# Nanobody variants against a bacterial TetR-type protein

The starting design is a nanobody (VHH) modelled against a largely helical face of a bacterial HTH tetR-type domain-containing protein.

Target sequence: MAVTGKQEKTKYKLAESVKECMKTAPVDKITVKNIVESCGVTRQTFYRNFLDKYDLINWYFDKLVLQSFEQIGMGHTVGESLTRKFEFILNEKVFFTEAFRSDDRNSLKEHDFELILQFYTDLIAKKTSQPLGQELQFLLEMYCQGSVYMTVKWVLGGMKDTPREMSDKLVEAMPPKLAEVFGKLKLL

Starting nanobody: QVQLVETGGGLVQPGGSLRLSCTASGFTFYIRQMNWVRQAPGKGLEWLSGISTLVDVIYYADSVKGRFTISRDNAKNTLYLQMNSLQPDDTAVYFCARLDAREGSGEFDYWGQGTQVTVSS

Here is the predicted structure of the unmutated complex.
């Protein structure tokens, strides 16, 4: 979705700055000073928007992922949305490689899992007008964890499968009962 | 650390209006479905409304539909509840709650401390 306010405009300026910094340094070596100097804002402005550089990275990741799923259920399937996600990742190779390579307590993997789990949970509840049952919740959690793990492995391994190949593998790996639900909702 | 802080409660006459706010911190606000729940004196918890930005959906309990409006401002990490046509049986502590995406469906993992709403003459 497009930037809708002054605060989001500033957040995108900071995101472009950290992407520029990532071209020449690993995330561990990038400082808040580097980020704010690159885009002409203050450290105070940075901390008004983000807790730290990892919070900024996670925010930008979320924006890219949510963009890839914009059309799900509006004619796009899970497979088509996943293909679009992997295309965006491939087009932002430096960002995703450096982001997943960084070591911190709030790793991007866990953030990716939280986002995708919440997204599918909310999507199914919206389309069925019911919360998920415990069995379906278990399957969705397991699938989302596995999908994130395989996505990170693909990124750090050099993105050798194409976006379509990655999407096809993840759709095929879906537990049968979860796939049945998505099929009934016309999302497969 | 996850924190949810409600404000805007108070005393209002029957037929009146109040707007509650819930300021969130310590988590990624725009990802999560946010909810309002109330507890009237001597009663159990009653879910009122929920809102998700991820799938652009709003839910209301039948008891408040048409009178209450949930909204959120993701740039300010704030959840709102506009309450109109308030009656004495709307008297309760109103809680902001975050939907738990992990264990079990329909459960909330973090709650605010609540704000008192009292509707009386």
């Amino acid at each position: 979705m497009a930037v809708t306010g002054k605060q989001e405009k500033t957040k995108y300026k900071l995101a472009e700055s950290v992407k520029e910094c990532m071209k020449t340094a690993p995330v561990d070596k990038i400082t808040v000073k580097n980020i704010v100097e690159s885009c002409g804002v203050t450290r105070q402005t940075f901390y008004r928007n983000f807790l730290d550089k990892y919070d900024l990275i996670n925010w930008y990741f979320d924006k890219l992922v949510l963009q890839s799923f914009e059309q799900i259920g509006m004619g796009h399937t899970v497979g088509e949305s996943l293909t679009r996600k992997f295309e965006f990742i491939l087009n932002e190779k430096v960002f995703f490689t450096e982001a997943f390579r960084s070591d911190d307590r709030n790793s991007l993997k866990e953030h990716d899992f939280e986002l995708i789990l919440q997204f599918y949970t909310d999507l199914i509840a919206k389309k069925t007008s019911q919360p998920l049952g415990q069995e379906l919740q278990f399957l969705l959690e397991m699938y989302c964890q596995g999908s994130v793990y395989m996505t990170v492995k693909w990124v750090l391994g050099g993105m050798k499968d194409t976006p379509r190949e990655m999407s096809d593998k993840l759709v095929e790996a879906m537990p049968p009962k979860l796939a049945e639900v998505f099929g009934k909702l016309k999302l497969l | 650390q996850v924190q949810l802080v409600e404000t805007g409660g108070g005393l209002v006459q029957p037929g009146g209006s109040l707007r509650l706010s819930c300021t969130a911190s310590g988590f990624t606000f725009y990802i999560r479905q946010m909810n309002w729940v109330r507890q009237a004196p001597g009663k159990g918890l009653e879910w009122l409304s929920g809102i998700s930005t991820l799938v652009d959906v709003i839910y209301y309990a039948d008891s408040v539909k048409g009178r209450f409006t949930i909204s959120r401002d993701n740039a300010k990490n704030t959840l709102y509840l506009q309450m109109n046509s308030l009656q004495p049986d709307d008297t309760a502590v109103y809680f902001c709650a975050r939907l738990d995406a992990r264990e079990g469906s329909g459960e909330f993992d973090y709650w605010g401390q609540g704000t008192q709403v009292t509707v009386s003459s």

Numbering is sequential along each chain, with no antibody scheme applied. All three binding loops meet the target helix that spans Glu110 to Lys126. CDR1 also reaches target Trp59 and Asp62, CDR2 covers a nonpolar patch around Leu66, Phe119 and Leu123, and CDR3 extends to Gln137.

All structures and outcomes here are computed, and none is confirmed by experiment. Each design makes one replacement in the parent, the best binder up to that point.

## 1. Ala101→Ser

In CDR3, Ala101 makes a backbone hydrogen bond with target Gln137. Following its replacement by serine, the target is predicted to be bound far worse than by the parent. No reliable pose emerges, so the cause is uncertain, but a polar hydroxyl may be unwelcome here.

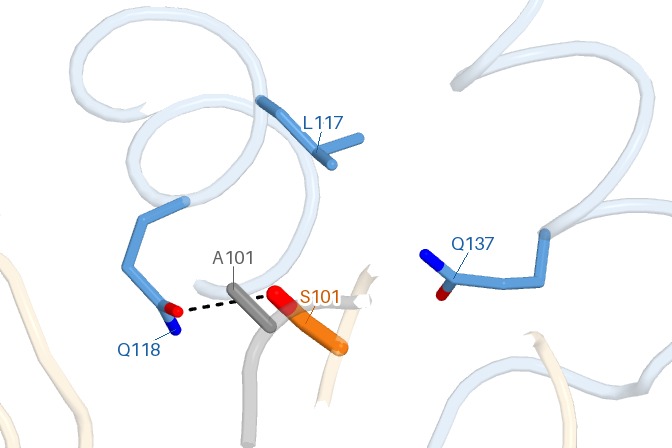
Binder Ala101→Ser, with the old side chain in gray, the new one in orange, and target Leu117, Gln118 and Gln137 in blue. The close-ups each come from a single predicted structure, whose polar contacts are dashed; the text counts only contacts that most of the models share.

## 2. Ser52→Lys

Ser52 in CDR2 hydrogen-bonds to target Asp122. The lysine variant is expected to engage the target far less strongly than the parent, and it cannot be placed with confidence. Although lysine could pair with aspartate, it is probably too long for a space that suits serine.

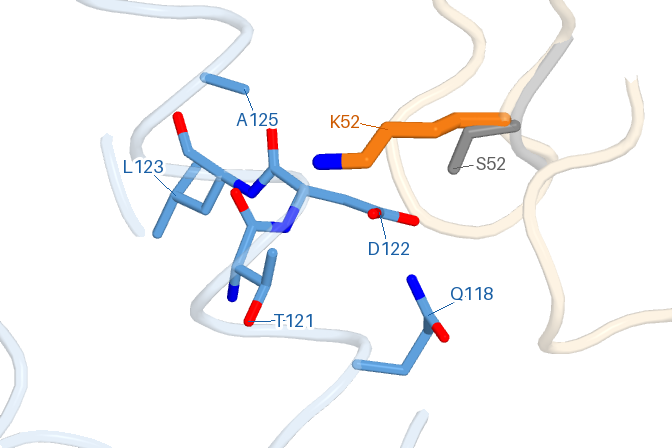
Ser52→Lys laid onto the parent's pose, with target Gln118, Thr121, Asp122, Leu123 and Ala125.

## 3. Thr28→Ser

Thr28 in CDR1 rests against target His111. The binder bearing serine here is predicted to stick far worse than the parent. Its placement is uncertain, but serine retains the hydroxyl and lacks only a methyl group, suggesting that the methyl supports the packing or the loop's shape.

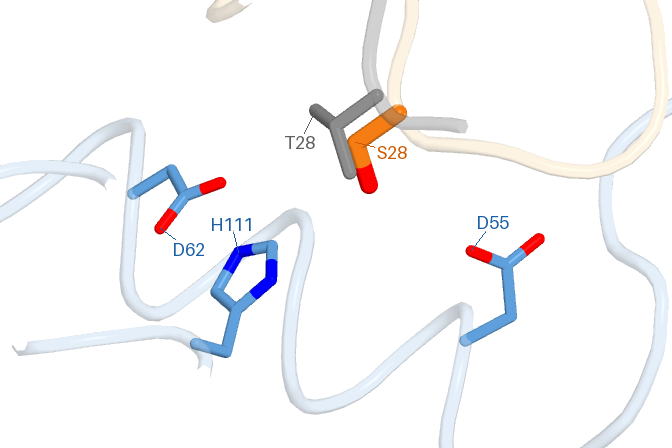
Thr28→Ser near target Asp55, Asp62 and His111.

## 4. Ala101→Ile

The parent's Ala101 meets the target through a backbone hydrogen bond with Gln137. Computed affinity following replacement by isoleucine turns out higher, and this design becomes the parent.

Ile101 lies against target Glu114, Leu117 and Gln118. Binder Gln33 gains a backbone hydrogen bond with Gln118, while binder Arg32 loses its bond to that residue. The larger nonpolar side chain likely covers helix surface that alanine cannot reach.

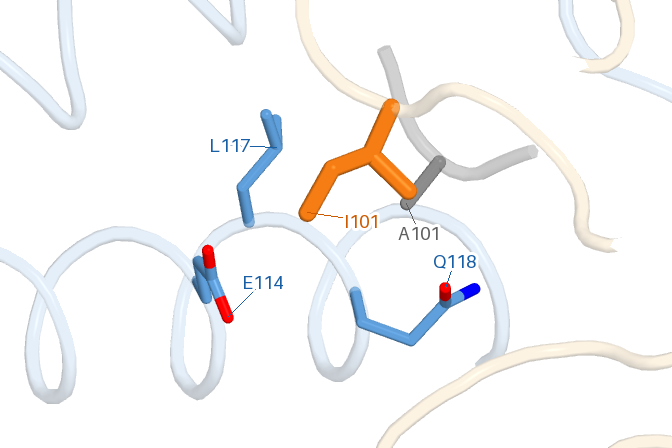
Ala101→Ile beside target Glu114, Leu117 and Gln118.

## 5. Ile101→Met

Methionine replaces the isoleucine touching target Glu114, Leu117 and Gln118. Modelled binding is about on par with that of the parent, so Ile101 stays.

Met101 touches the same residues. Binder Ile31 gains contact with target Glu114, and binder Gln33 loses its backbone bond. The site appears to value nonpolar bulk more than one exact shape.

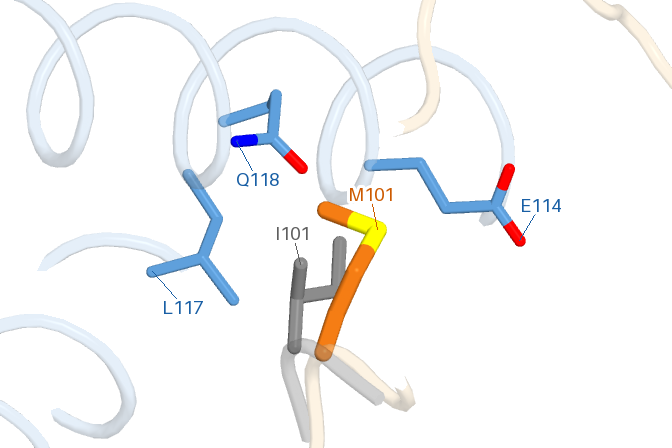
Ile101→Met beside target Glu114, Leu117 and Gln118.

## 6. Val55→Glu

Val55 in CDR2 nestles among target Phe119, Asp122, Leu123 and Lys126, making a backbone hydrogen bond with the lysine. With glutamate here, the target is expected to be bound far worse than by the parent. The variant finds no dependable pose, plausibly because its negative charge would enter a partly nonpolar site beside Asp122.

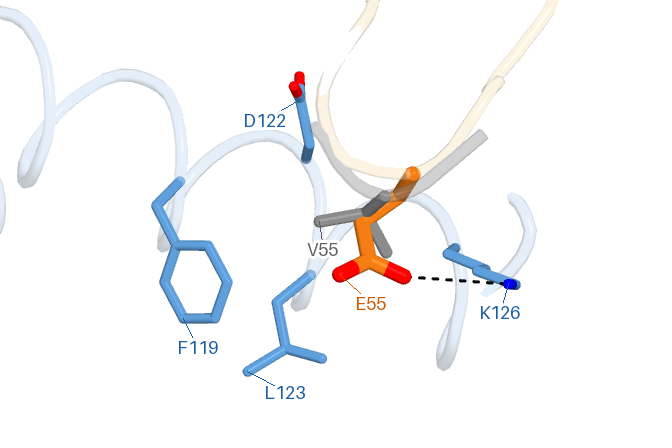
Val55→Glu among target Phe119, Asp122, Leu123 and Lys126.

## 7. Gly104→Asn

Gly104 in CDR3 only grazes target Gln134 and Gln137. The asparagine variant is predicted to engage the target about as strongly as the parent, and glycine is retained. Asn104 just brushes Gln134, and binder Gln33 loses its backbone bond with target Gln118. The side chain seems too peripheral to contribute much.

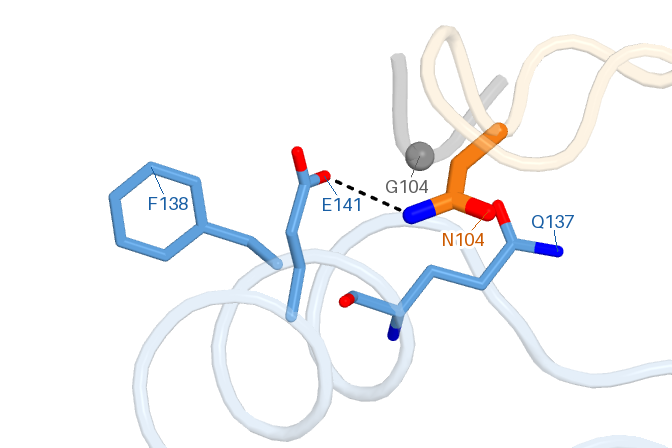
Gly104→Asn near target Gln137, Phe138 and Glu141.

## 8. Ile31→Leu

Ile31 in CDR1 sits against target Leu115 and Gln118. In the prediction, the binder bearing leucine sticks far worse than the parent and has no well-defined pose. These side chains are isomers, so shape is the likely issue: branching next to the backbone may fit the surface or steady the loop.

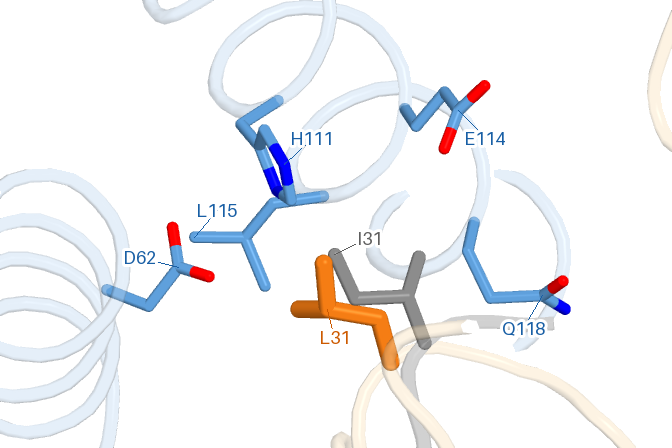
Ile31→Leu with target Asp62, His111, Glu114, Leu115 and Gln118.

## 9. Val55→Asp

Aspartate replaces the valine that contacts target Phe119, Asp122, Leu123 and Lys126. Predicted affinity turns out far lower than the parent's, with no trustworthy placement. Aspartate is closer to valine in size than glutamate is, so their shared result points to charge and lost nonpolar contact more than to length.

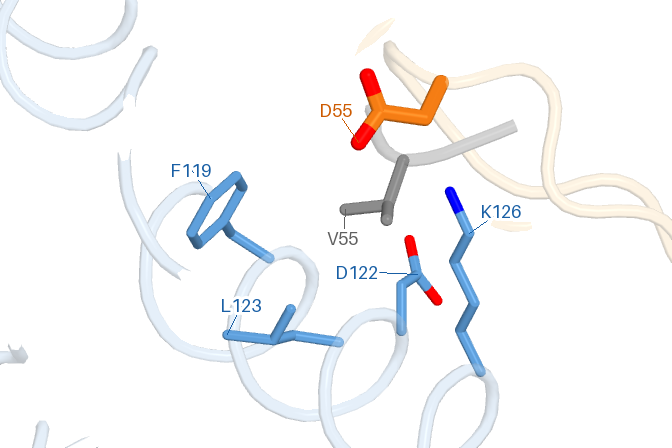
Val55→Asp among target Phe119, Asp122, Leu123 and Lys126.

## 10. Asp56→Asn

Asp56 in CDR2 makes only glancing contact with target Lys126. Computed binding after replacement by asparagine is better than that of the parent, and Asn56 is carried forward.

Its own contact is just as marginal. Elsewhere, binder Arg32 regains its hydrogen bond to target Gln118, and binder Ile101 trades target Glu114 for Thr121. Removing a negative charge may help against this acid-rich face, though the local contacts do not explain the gain.

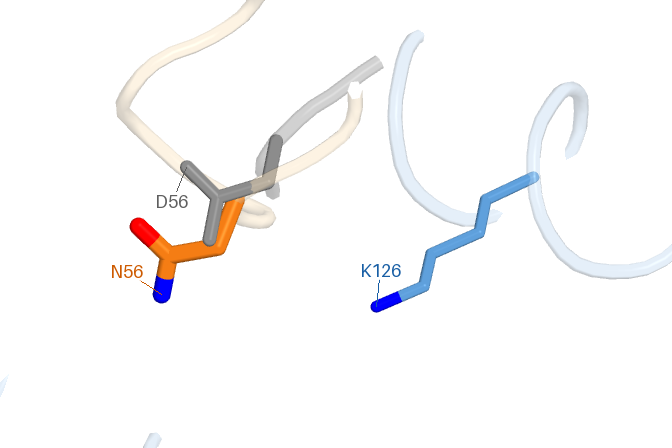
Asp56→Asn beside target Lys126.

## 11. Thr53→Ser

Thr53 in CDR2 has no consistent contact with the target. Following replacement by serine, the target is predicted to be bound worse than by the parent. Ser53 likewise makes no lasting contact, and binder Arg32 loses its bond to target Gln118. The effect is presumably indirect, perhaps through the shape of CDR2.

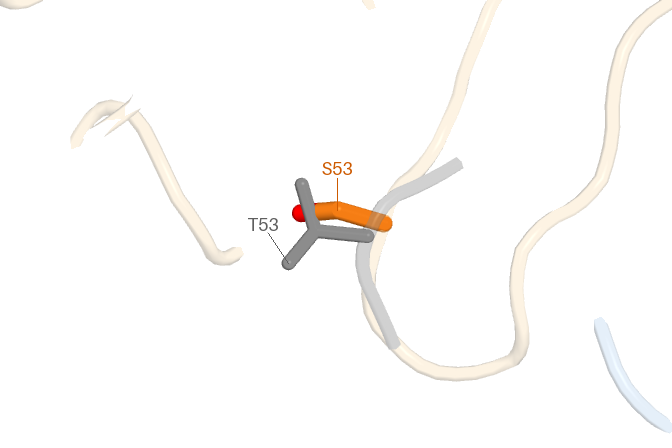
Thr53→Ser, with no target residue near enough to draw.

## 12. Tyr30→Asn

Tyr30 in CDR1 leans on target Asp62 and hydrogen-bonds to it. The asparagine variant is computed to engage the target far less strongly than the parent, and its pose is unresolved. Asparagine can form hydrogen bonds, but probably lacks the reach and broad surface that tyrosine supplies.

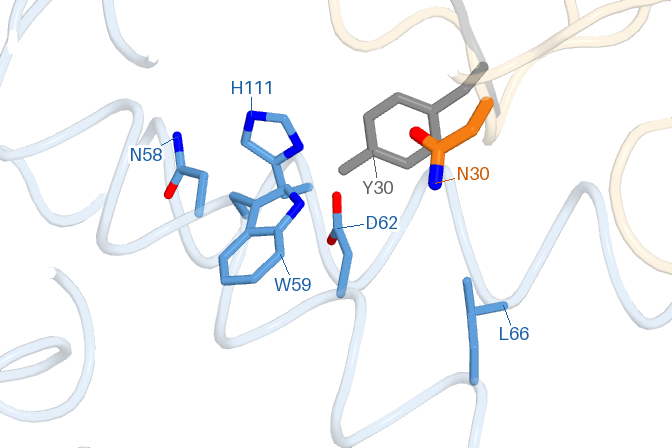
Tyr30→Asn with target Asn58, Trp59, Asp62, Leu66 and His111.

## 13. Arg32→Tyr

Arg32 in CDR1 hydrogen-bonds to target Gln118 in the parent, and forms a salt bridge with target Glu114 in the starting design. The binder bearing tyrosine is expected to stick far worse than the parent.

Tyr32 lies against Glu114 and hydrogen-bonds to it, while binder Ile101 loses target Thr121. Neutral contacts apparently cannot substitute for a positive charge near this glutamate.

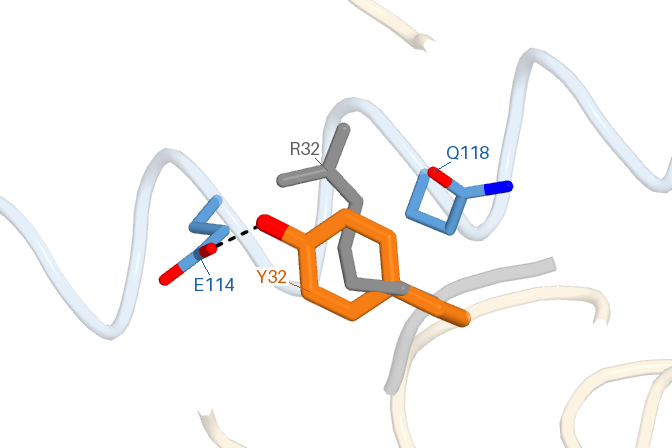
Arg32→Tyr beside target Glu114 and Gln118.

## 14. Arg32→Gly

Glycine removes the arginine side chain that bonds to target Gln118. Modelled affinity turns out far lower than the parent's.

Gly32 scarcely reaches Gln118. Binder Val57 gains contact with target Asp122, but binder Glu103 loses its packing against target Phe138 and its backbone bond with Glu141. Losing arginine's charge and reach may therefore unsettle CDR3 as well.

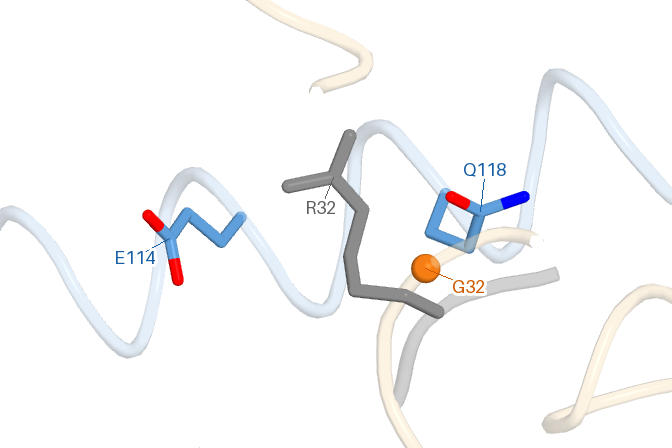
Arg32→Gly beside target Glu114 and Gln118.

## 15. Arg32→Gln

Glutamine puts a shorter, neutral side chain where arginine bonds to target Gln118. Predicted binding afterwards is far worse than that of the parent.

Gln32 only skims target Glu114 and Gln118, and binder Glu103 loses the same contacts as with glycine. Together, the replacements at this position suggest a need for length combined with positive charge.

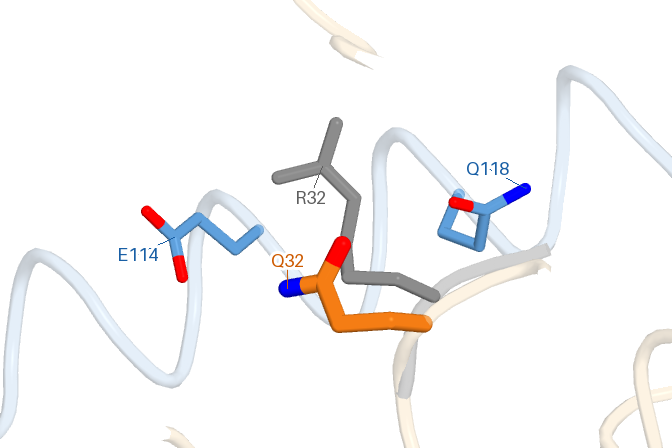
Arg32→Gln beside target Glu114 and Gln118.

## 16. Ser105→Phe

Ser105 in CDR3 makes no persistent contact with the target. With phenylalanine here, the target is predicted to be bound better than by the parent, and the replacement is kept.

Phe105 and binder Tyr59 both settle against target Pro131. Binder Val57 gains target Asp122, and binder Glu103 exchanges contact with target Phe138 for a backbone bond with Gln134. Binder Ile31 and Arg32 lose their contacts with target Gln118. Aromatic rings pack well against proline, which plausibly outweighs these losses.

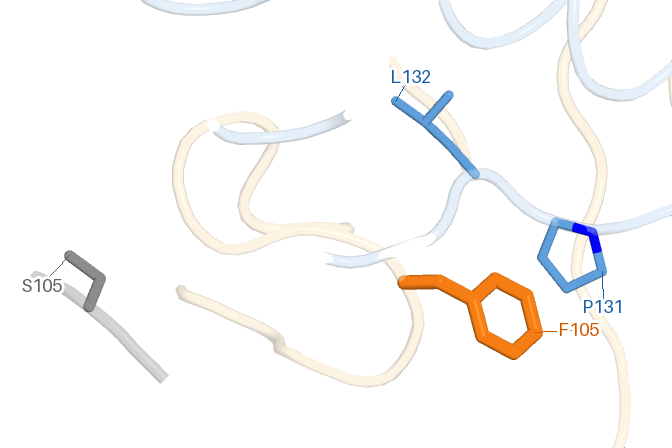
Ser105→Phe with target Pro131 and Leu132, the earlier binder laid onto the new pose.

## 17. Arg102→His

Arg102 in CDR3 forms a salt bridge with target Glu110 and lies along Phe113 and Glu141. The histidine variant is expected to engage the target less strongly than the parent, so arginine stays.

His102 keeps Phe113 and hydrogen-bonds to Glu141, but the salt bridge disappears and binder Tyr59 loses target Pro131. Shorter and mostly neutral, histidine likely preserves only part of arginine's role.

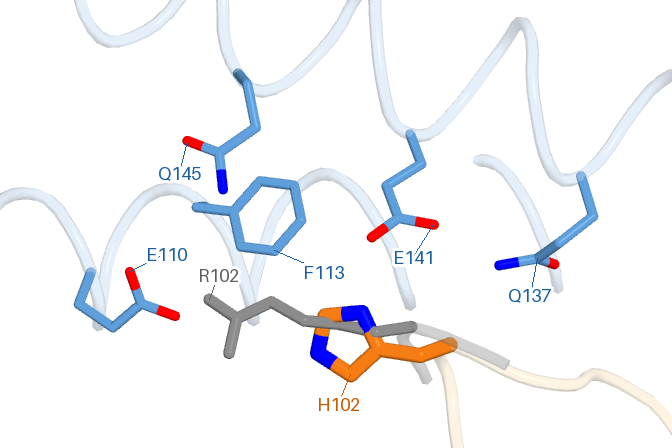
Arg102→His with target Glu110, Phe113, Gln137, Glu141 and Gln145.

## The resulting design and the target's preferences

Design 16 is the best overall, combining Ala101→Ile, Asp56→Asn and Ser105→Phe. Its interface is confidently modelled, and its predicted binding is far better than the starting design's.

Final nanobody: QVQLVETGGGLVQPGGSLRLSCTASGFTFYIRQMNWVRQAPGKGLEWLSGISTLVNVIYYADSVKGRFTISRDNAKNTLYLQMNSLQPDDTAVYFCARLDIREGFGEFDYWGQGTQVTVSS

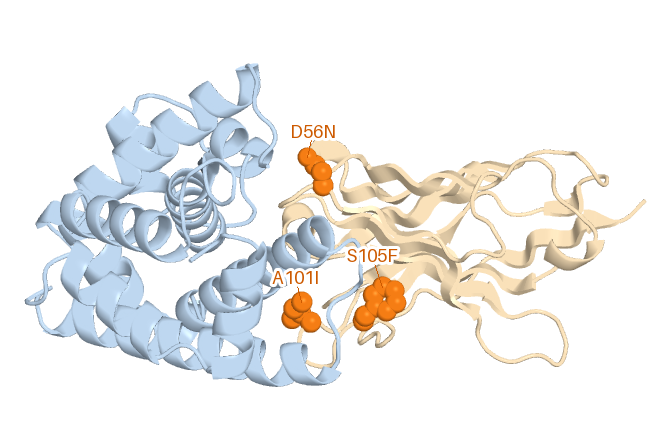
The final complex, with the target pale blue, the binder pale orange, and side chains that differ from the start as orange spheres.

The predictions favor a binder that combines closely fitted nonpolar side chains with partners for the target's acidic residues. In CDR1, that means Thr28 against target His111, Ile31 against His111 and Leu115, Tyr30 reaching Asp62, and Arg32 pairing with Glu114.

In CDR2, they favor a small hydrogen-bonding Ser52 at target Asp122, nonpolar Val55 against Phe119 and Leu123, and neutral asparagine over aspartate at position 56. Binder Leu54 and Val57 also pack against the target, but are untested.

In CDR3, position 101 does best with isoleucine or methionine against target Leu117. Binder Arg102 supplies the charge for target Glu110, and an aromatic ring at position 105 extends the interface to target Pro131.

The predictions argue against acids at binder position 55, lysine at 52, serine at 101, asparagine at 30, and giving up either interface arginine. Even conservative changes to the β-branched Thr28, Ile31 and Thr53 lower predicted binding, so side-chain shape appears to deserve as much care as chemistry.